User: What surface does this nanobody cover on its target, an Arm DNA-binding domain-containing protein from Alcaligenaceae?

Target: MARIITPLTDLECRRSKLSDGKARLFDGGGLYLQLNKSGSKIWHLRFKQLNGKDSTISLGPYPDISLANARAQREEIKLLLAQNRDPIVERELLKQAAITPL

Starting nanobody: QVQLQESGGGLVQAGGSLRLSCAASEHKYIPFYEGWFRQAPGKEREFVAAIELLSGRTYYADSVKGRFTISRDNAKRTQYLQMSSLKPEDTAVYYCAADLRADRPGKFDGAAYWGQGTQVTVSS

Folding the sequences together gives this model.
């Protein structure tokens, strides 16, 4: 039987603490909010690379990156994978272009 | 922060074409969306087109679908708006924008960066 993940609410993202006994809050589709001892909350996306290996990419801190934005980033990464594009490589290329003097 | 520089505006006859460009300065923060808005005299600024920087997926206002095409050259940090079949109602100041954290393409919230605008005038 496949596990069912109830999508997060913004209230859950805002209120949840590491002391509640869970280090990660799962939204489904590989998206989760990592709760750290410092009190920081960081979005991560776990996905299967084109070669079949599991990988994880950091999407940024809550609440600067809202639940809605994190979900949009998840969908963007899924689109890349459907197009046989490596999200890690694509993100690195974009970052390098952004800091390269012209 | 990010500085945006528009070019390519001008006067064109109805039915004509024009290509707008928007170059971004180097920066360590990558916008999630870049795009174009426009504002005609006496009207509110309205969404025209947007592109997701990572995937290249595009979005268009209904009033420009099929006539305008947004694209981006990531290596040059430059986005383009190709405008075809121009109409007098397309006359406006066109602003390029970049948004680091927008939830959706037509709603660039308080984190957005804006160019100074470029005038497009379409004569009948």
């Amino acid at each position: 039987m496949a596990r069912i993940i109830t999508p997060l609410t913004d209230l859950e993202c805002r209120r949840s603490k590491l002391s509640d006994g869970k280090a990660r809050l799962f939204d489904g589709g590989g998206l989760y909010l990592q709760l750290n001892k410092s009190g920081s909350k960081i979005w991560h996306l776990r996905f299967k690379q084109l070669n079949g290996k599991d990988s994880t990419i950091s999407l940024g801190p809550y609440p600067d990156i809202s639940l809605a934005n994190a979900r949009a980033q998840r969908e963007e990464i899924k689109l890349l994978l459907a197009q046989n594009r490596d999200p890690i490589v694509e993100r690195e290329l974009l970052k390098q272009a952004a800091i390269t003097p012209l | 922060q990010v500085q945006l520089q528009e070019s390519g505006g001008g006067l064109v006859q109805a039915g004509g074409s024009l290509r707008l460009s928007c170059a971004a300065s180097e920066h360590k923060y990558i916008p999630f969306y870049e795009g174009w808005f426009r504002q005609a005299p006496g009207k509110e600024r309205e969404f025209v087109a947007a592109i997701e920087l990572l995937s290249g997926r595009t979005y268009y206002a209904d009033s420009v679908k099929g006539r305008f095409t947004i694209s981006r050259d990531n290596a040059k940090r430059t986005q383009y708006l190709q405008m075809s079949s121009l109409k007098p109602e397309d006359t406006a100041v066109y602003y390029c924008a970049a948004d680091l954290r927008a939830d959706r393409p037509g709603k660039f919230d308080g984190a957005a960066y804006w160019g100074q605008g470029t005038q497009v005038t379409v004569s009948s």

Advisor: It covers a mostly helical face in the target's C-terminal half, plus neighboring loops. Both the structures and the binding outcomes here are computed estimates, and none has been measured. Numbering runs sequentially along each chain, without an antibody scheme.

User: What happens with Lys28→Val in CDR1 and Arg57→Val in CDR2?

Advisor: This variant ranks far lower than the start. Lys28 only grazes the target's Ile99, while Arg57 rests against the target's Leu79. With both valines, no reliable placement emerges, and either replacement could be responsible.

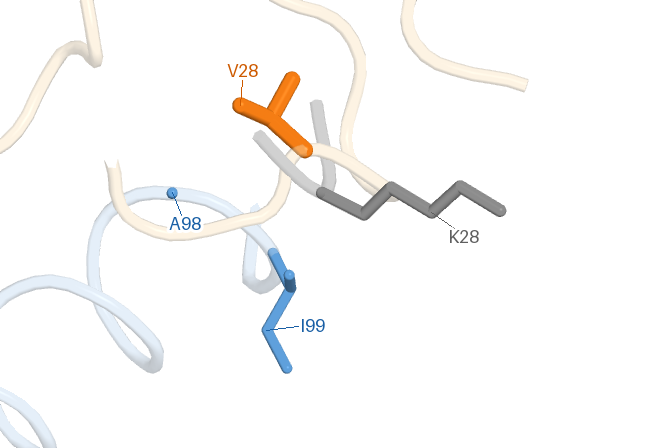
Lys28→Val is shown near target Ala98 and Ile99, with the old side chain gray, the new one orange and target residues blue. Throughout, dashed lines are the polar contacts of just the one model drawn; the text goes by what most predictions agree on, which may be fewer bonds.

User: And Ser55→Asp with Arg57→Pro, both in CDR2?

Advisor: They are predicted to diminish binding sharply. Ser55 hydrogen-bonds to the target's Glu76 and Arg85, but the variant has no dependable pose. Aspartate may repel Glu76, and proline may distort the loop.

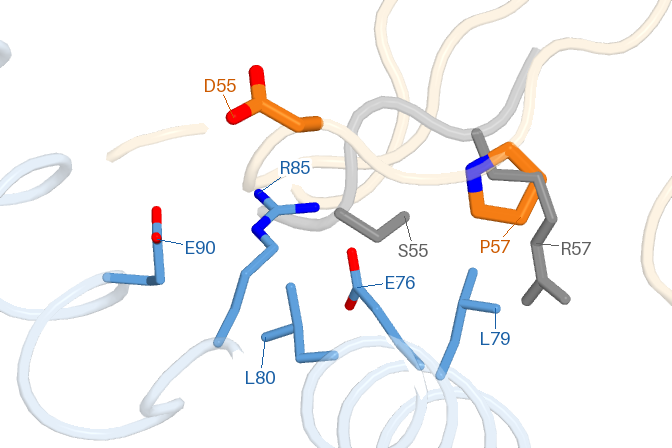
Ser55→Asp and Arg57→Pro are overlaid on the earlier pose near target Glu76, Leu79 and Arg85.

User: What about Ala102→Phe and Asp103→Gln in CDR3?

Advisor: The pair is computed to be highly unfavorable. Ala102 skims the target's Asn69, and Asp103 hydrogen-bonds to the target's Ser66 beside Ala68. The variant's position is uncertain, perhaps because the larger side chains crowd this spot.

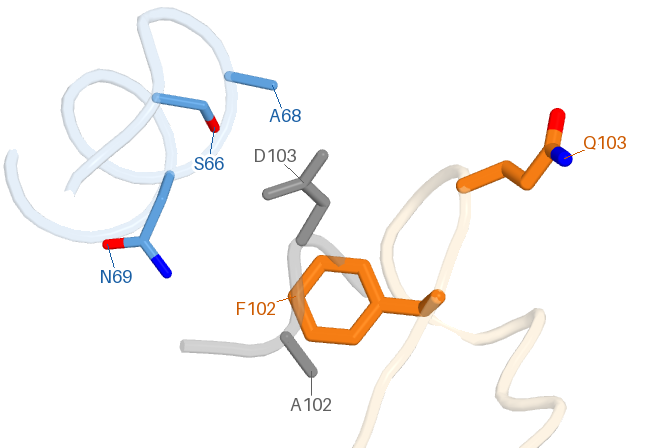
Ala102→Phe and Asp103→Gln are overlaid on the earlier pose near target Ser66, Ala68 and Asn69.

User: How do Asp99→Asn and Tyr113→Phe in CDR3 fare?

Advisor: They rank better, and this becomes the best design so far. Neither original residue holds a steady contact, nor does Phe113, but Asn99 brushes the target's Asp64, Ile65 and Asn69. Removing a negative charge near Asp64 may help, though the replacements are not separated. The binder's Tyr33 also gains a hydrogen bond to the target's Glu76, while CDR1 loses some contact with the target's tail.

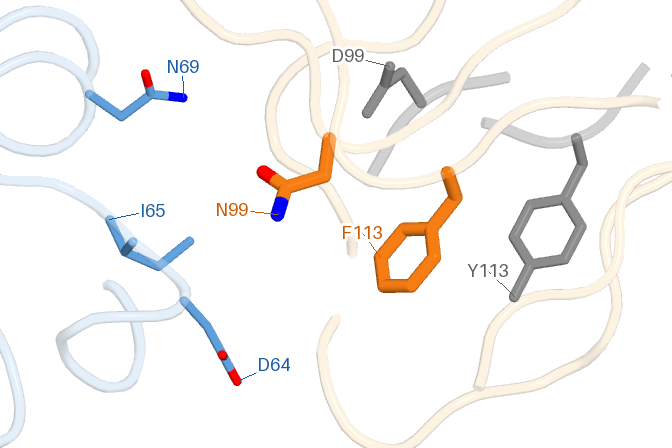
Asp99→Asn and Tyr113→Phe are shown with target Asp64, Ile65 and Asn69.

User: What do Ser55→Thr in CDR2 and Ala102→Pro in CDR3 do to that design?

Advisor: A much weaker binder is expected. Ser55 and Ala102 make backbone hydrogen bonds to the target's Arg85 and Asn69, respectively, and the variant cannot be placed reliably. Threonine's branch may crowd its turn, while proline lacks a backbone NH.

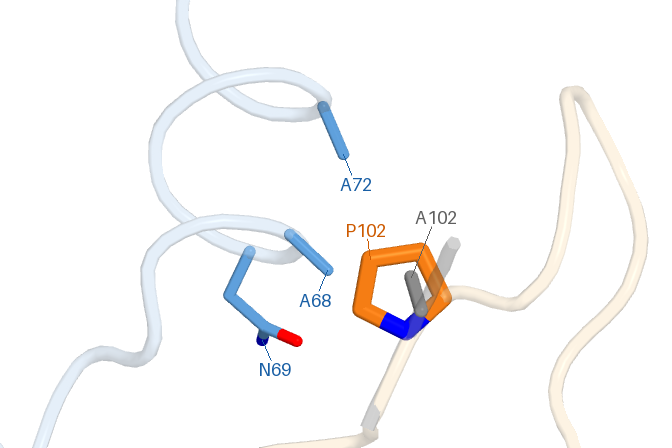
Ala102→Pro is overlaid on the earlier pose near target Ala68, Asn69 and Ala72.

User: And Phe32→Val in CDR1 with Glu52→Ala in CDR2?

Advisor: Together they are predicted to boost binding, giving a new best design so far. Phe32 lies against the target's Gln73 and Glu76, whereas Val32 meets Ile65, Asn69 and Gln73. Ala52 keeps the contact with Glu76 without placing a like charge beside it, plausibly easing repulsion. The binder's Tyr29 also settles against the target's Asp64 and Ile65, although Arg57 loses a salt bridge to Glu76.

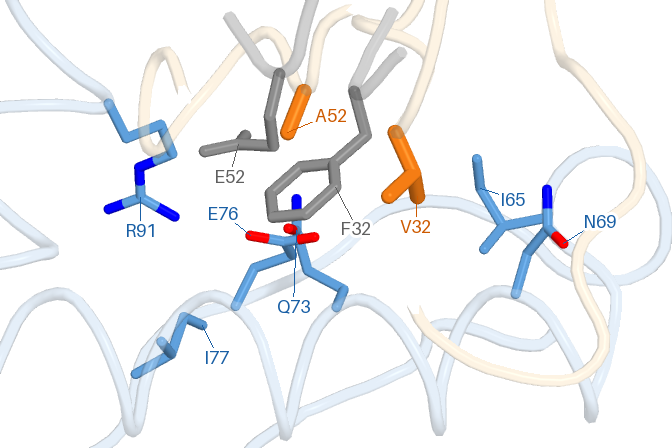
Phe32→Val and Glu52→Ala are shown with target Ile65, Asn69, Gln73 and Glu76.

User: What comes of Ser55→Gly in CDR2 and Pro105→Gly in CDR3?

Advisor: This variant ranks higher and is carried forward. Gly55 gives up serine's contacts with the target's Glu76 and Leu80 but keeps the backbone bond to Arg85. Gly105 loses proline's contacts with the target's Ala72 and Glu75. Those losses do not explain the gain, though added flexibility may help the binder settle: its framework Arg77 now engages the target's Thr100 and Leu102.

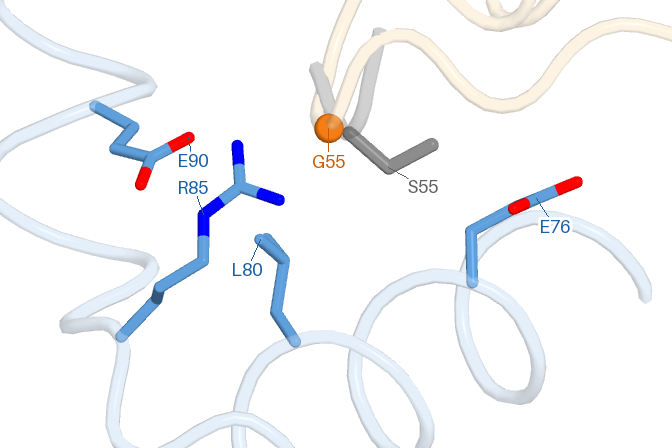
Ser55→Gly is shown with target Glu76, Leu80, Arg85 and Glu90.

User: How about Tyr29→Arg in CDR1 and Leu54→Arg in CDR2?

Advisor: They rank far worse than the best design so far. Tyr29 covers the target's Pro61, Asp64 and Ile65, and Leu54 nestles among the target's Gln73, Ile77, Leu80, Glu90, Arg91 and Leu94. The variant adopts a different pose, with Arg29 skimming Ala82 to Asn84 and Arg54 against Glu75 and Leu79. Leucine's partly hydrophobic pocket probably suits a charged side chain poorly.

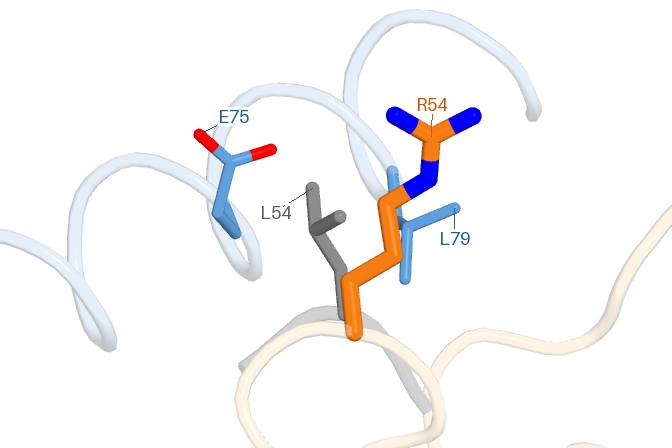
Leu54→Arg is shown near target Glu75 and Leu79, with the old binder overlaid on the new pose.

User: What if Tyr29→Arg comes with Tyr59→His in CDR2?

Advisor: That combination is computed to be strongly unfavorable. It removes the ring covering the target's Pro61 and Ile65, along with the Tyr59 hydroxyl that bonds to the target's Glu76. No trustworthy pose remains to show which matters more.

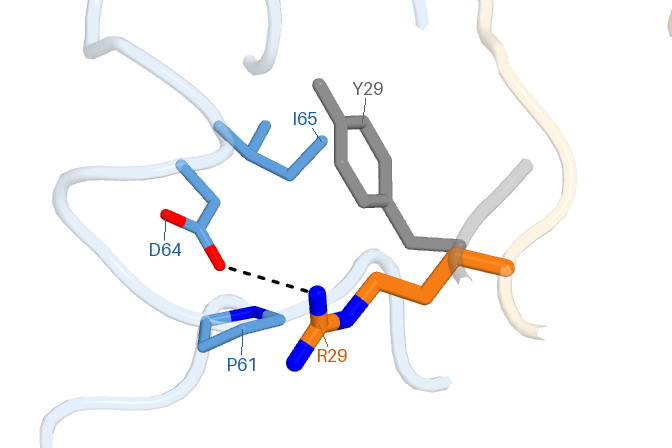
Tyr29→Arg is shown with target Pro61, Asp64 and Ile65.

User: And Leu54→Asn in CDR2 with Arg101→Ser in CDR3?

Advisor: Binding is predicted to diminish greatly. Asn54 trades leucine's broad packing for a hydrogen bond to the target's Gln73, while Ser101, like the arginine, just grazes the target's Asn69. CDR1 loses contacts too. The poorly filled pocket seems the likelier cause.

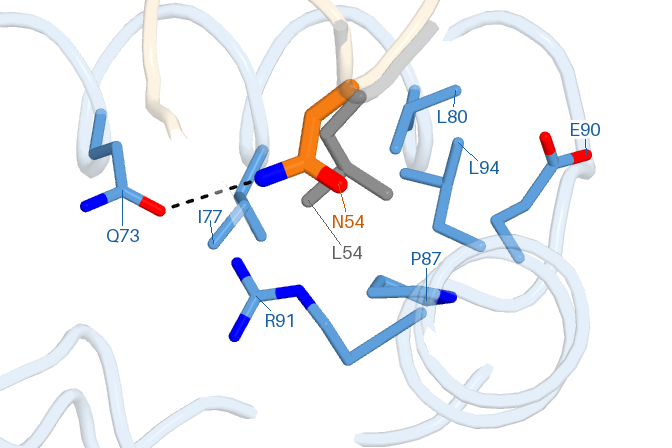
Leu54→Asn is shown with target Gln73, Ile77, Leu80 and Leu94.

User: What about Ala52→Gly and Leu53→Ile in CDR2?

Advisor: This variant ranks much lower. Ala52 sits against the target's Glu76, and Leu53 lightly meets the target's Leu94. The variant has no credible placement; losing a methyl group and adding a branch near the backbone might unsettle the loop carrying Leu54.

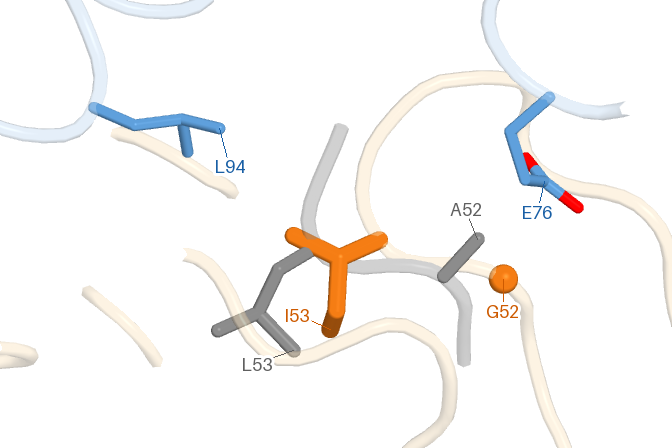
Ala52→Gly and Leu53→Ile are shown with target Glu76 and Leu94.

User: How do His27→Asn in CDR1 and Tyr59→Phe in CDR2 compare?

Advisor: They are expected to make a far weaker binder. His27 leans on the target's Ala98, where Asn27 forms a backbone hydrogen bond instead. Phe59 cannot make tyrosine's hydrogen bond to the target's Glu76. That loss may matter, even though the binder's Arg57 regains its salt bridge there.

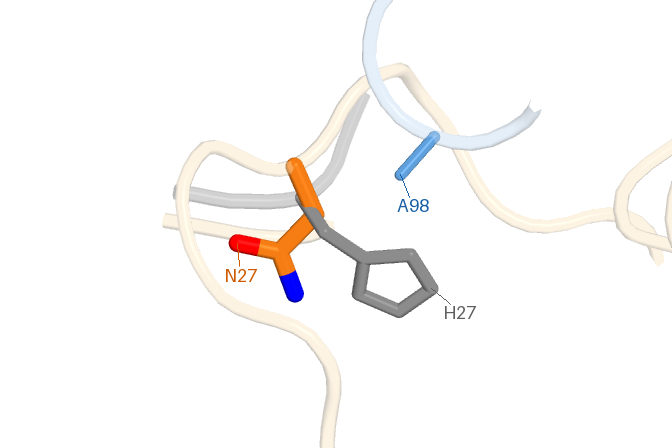
His27→Asn is shown beside target Ala98.

User: And Tyr29→Asn with Tyr33→Phe, both in CDR1?

Advisor: The result ranks far worse. Asn29 keeps none of tyrosine's contacts around the target's Ile65. Phe33 still meets the target's Ala72 but loses both packing and hydrogen bonding with Glu76. Gly55 also loses its bond to the target's Arg85, suggesting a wider loosening.

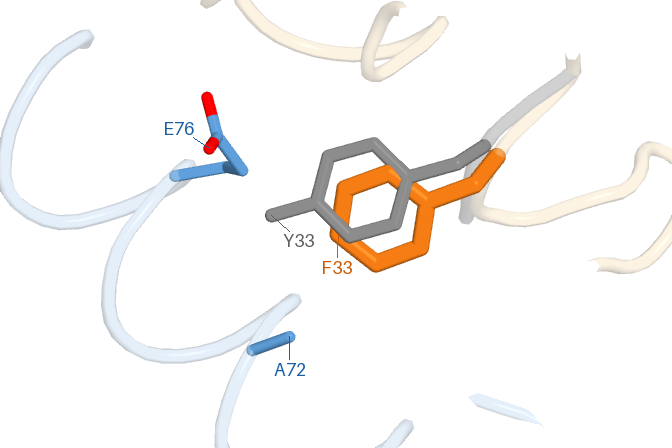
Tyr33→Phe is shown with target Ala72 and Glu76.

User: What happens with Leu54→Ile in CDR2 and Asn99→His in CDR3?

Advisor: These are computed to be very unfavorable. Ile54 retains only the target's Gln73 and Arg91 from leucine's pocket, suggesting that shape matters as well as hydrophobicity. Asn99 hydrogen-bonds to the target's Asp64 backbone in the best design so far, whereas His99 merely brushes Ile65.

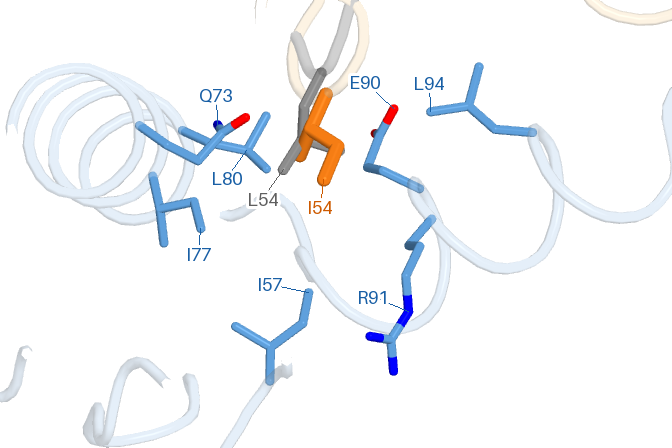
Leu54→Ile is shown with target Gln73, Ile77, Leu80, Arg91 and Leu94.

User: How about His27→Arg in CDR1 and Leu53→Gly in CDR2?

Advisor: The pair is predicted to diminish binding markedly. Arg27 has less contact with the target's Ala98 than histidine does. Position 53 only skims the target's Leu94 either way, but neighboring Leu54 loses its hold there, so Leu53 may support the loop.

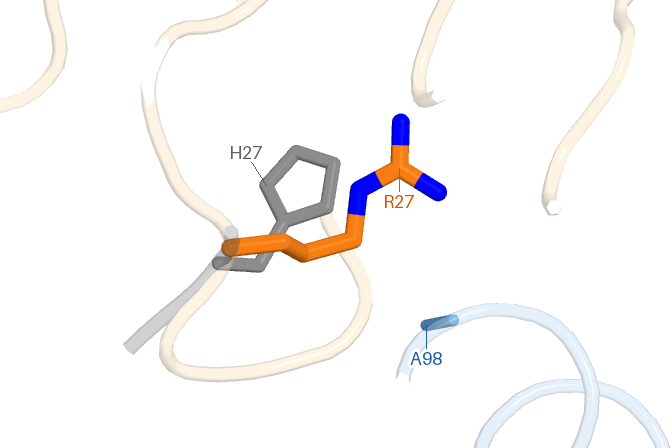
His27→Arg is shown beside target Ala98.

User: And Ile30→Arg in CDR1 with Leu54→Ser in CDR2?

Advisor: They rank far lower. Ile30 rests on the target's Leu94 and Lys95, where arginine might be repelled, and serine is probably too small and polar for Leu54's pocket. The variant's pose is too uncertain to confirm either idea.

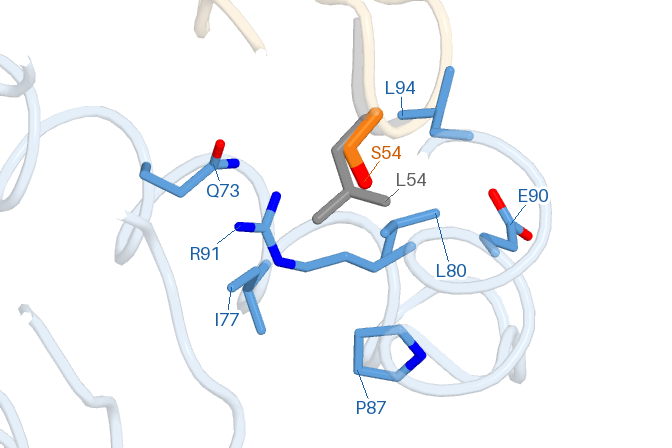
Leu54→Ser is overlaid on the earlier pose near target Ile77, Leu80 and Leu94.

User: What do Leu100→Asn and Arg101→Tyr in CDR3 do?

Advisor: A substantially weaker binder is expected. Asn100 keeps the backbone bond to the target's Asn69 and adds packing, while Tyr101 reaches the target's Ala68. Those local gains do not explain the decline, but Val32 slips off the target's Ile65 and Leu54 off Gln73 and Leu94, which may outweigh them.

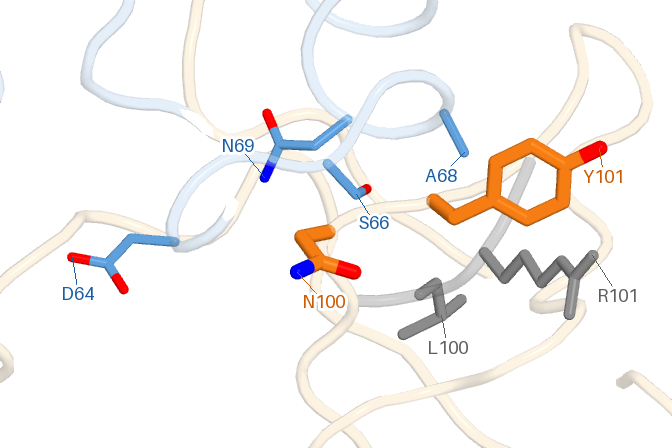
Leu100→Asn and Arg101→Tyr are shown near target Ala68 and Asn69, with the old binder overlaid on the new pose.

User: Which design is best overall?

Advisor: It carries Phe32→Val, Glu52→Ala, Ser55→Gly, Asp99→Asn, Pro105→Gly and Tyr113→Phe. It ranks far higher than the start, with a confidently predicted interface.

Final nanobody: QVQLQESGGGLVQAGGSLRLSCAASEHKYIPVYEGWFRQAPGKEREFVAAIALLGGRTYYADSVKGRFTISRDNAKRTQYLQMSSLKPEDTAVYYCAANLRADRGGKFDGAAFWGQGTQVTVSS

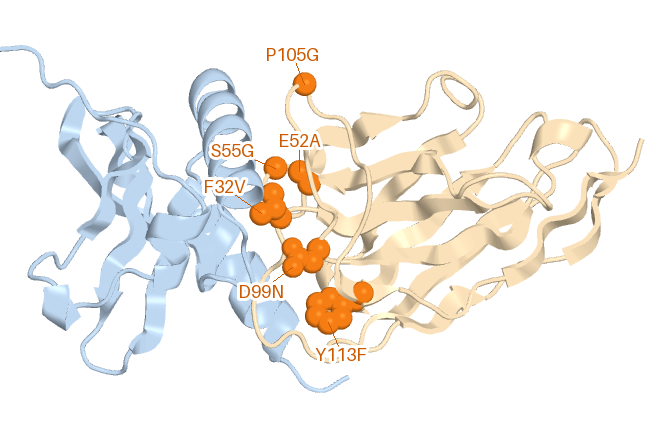
The final complex shows the target in pale blue and the binder in pale orange, with side chains that differ from the start as orange spheres.

User: What does this target want from a binder?

Advisor: Replacements came in pairs, so individual preferences are inferred. The predictions favor leucine at binder position 54, in the pocket around the target's Ile77, Leu80 and Leu94, with hydrophobic Ile30 nearby. They favor Tyr29 and compact Val32 over the target's Ile65, and the hydroxyls of Tyr33 and Tyr59 bonded to the target's Glu76.

Small, uncharged Ala52 and Gly55 suit the surface around the target's Glu76 and Arg85, and neutral Asn99 suits its Asp64. The binder's backbone at 100 and 102 holds the target's Asn69, while its His27 and Arg77 hold the target's tail.

The predictions argue against acidic side chains beside the target's Glu76 or Asp64, proline in the contacting loop segments, removal of those tyrosines, and polar, charged or differently branched substitutes for Leu54.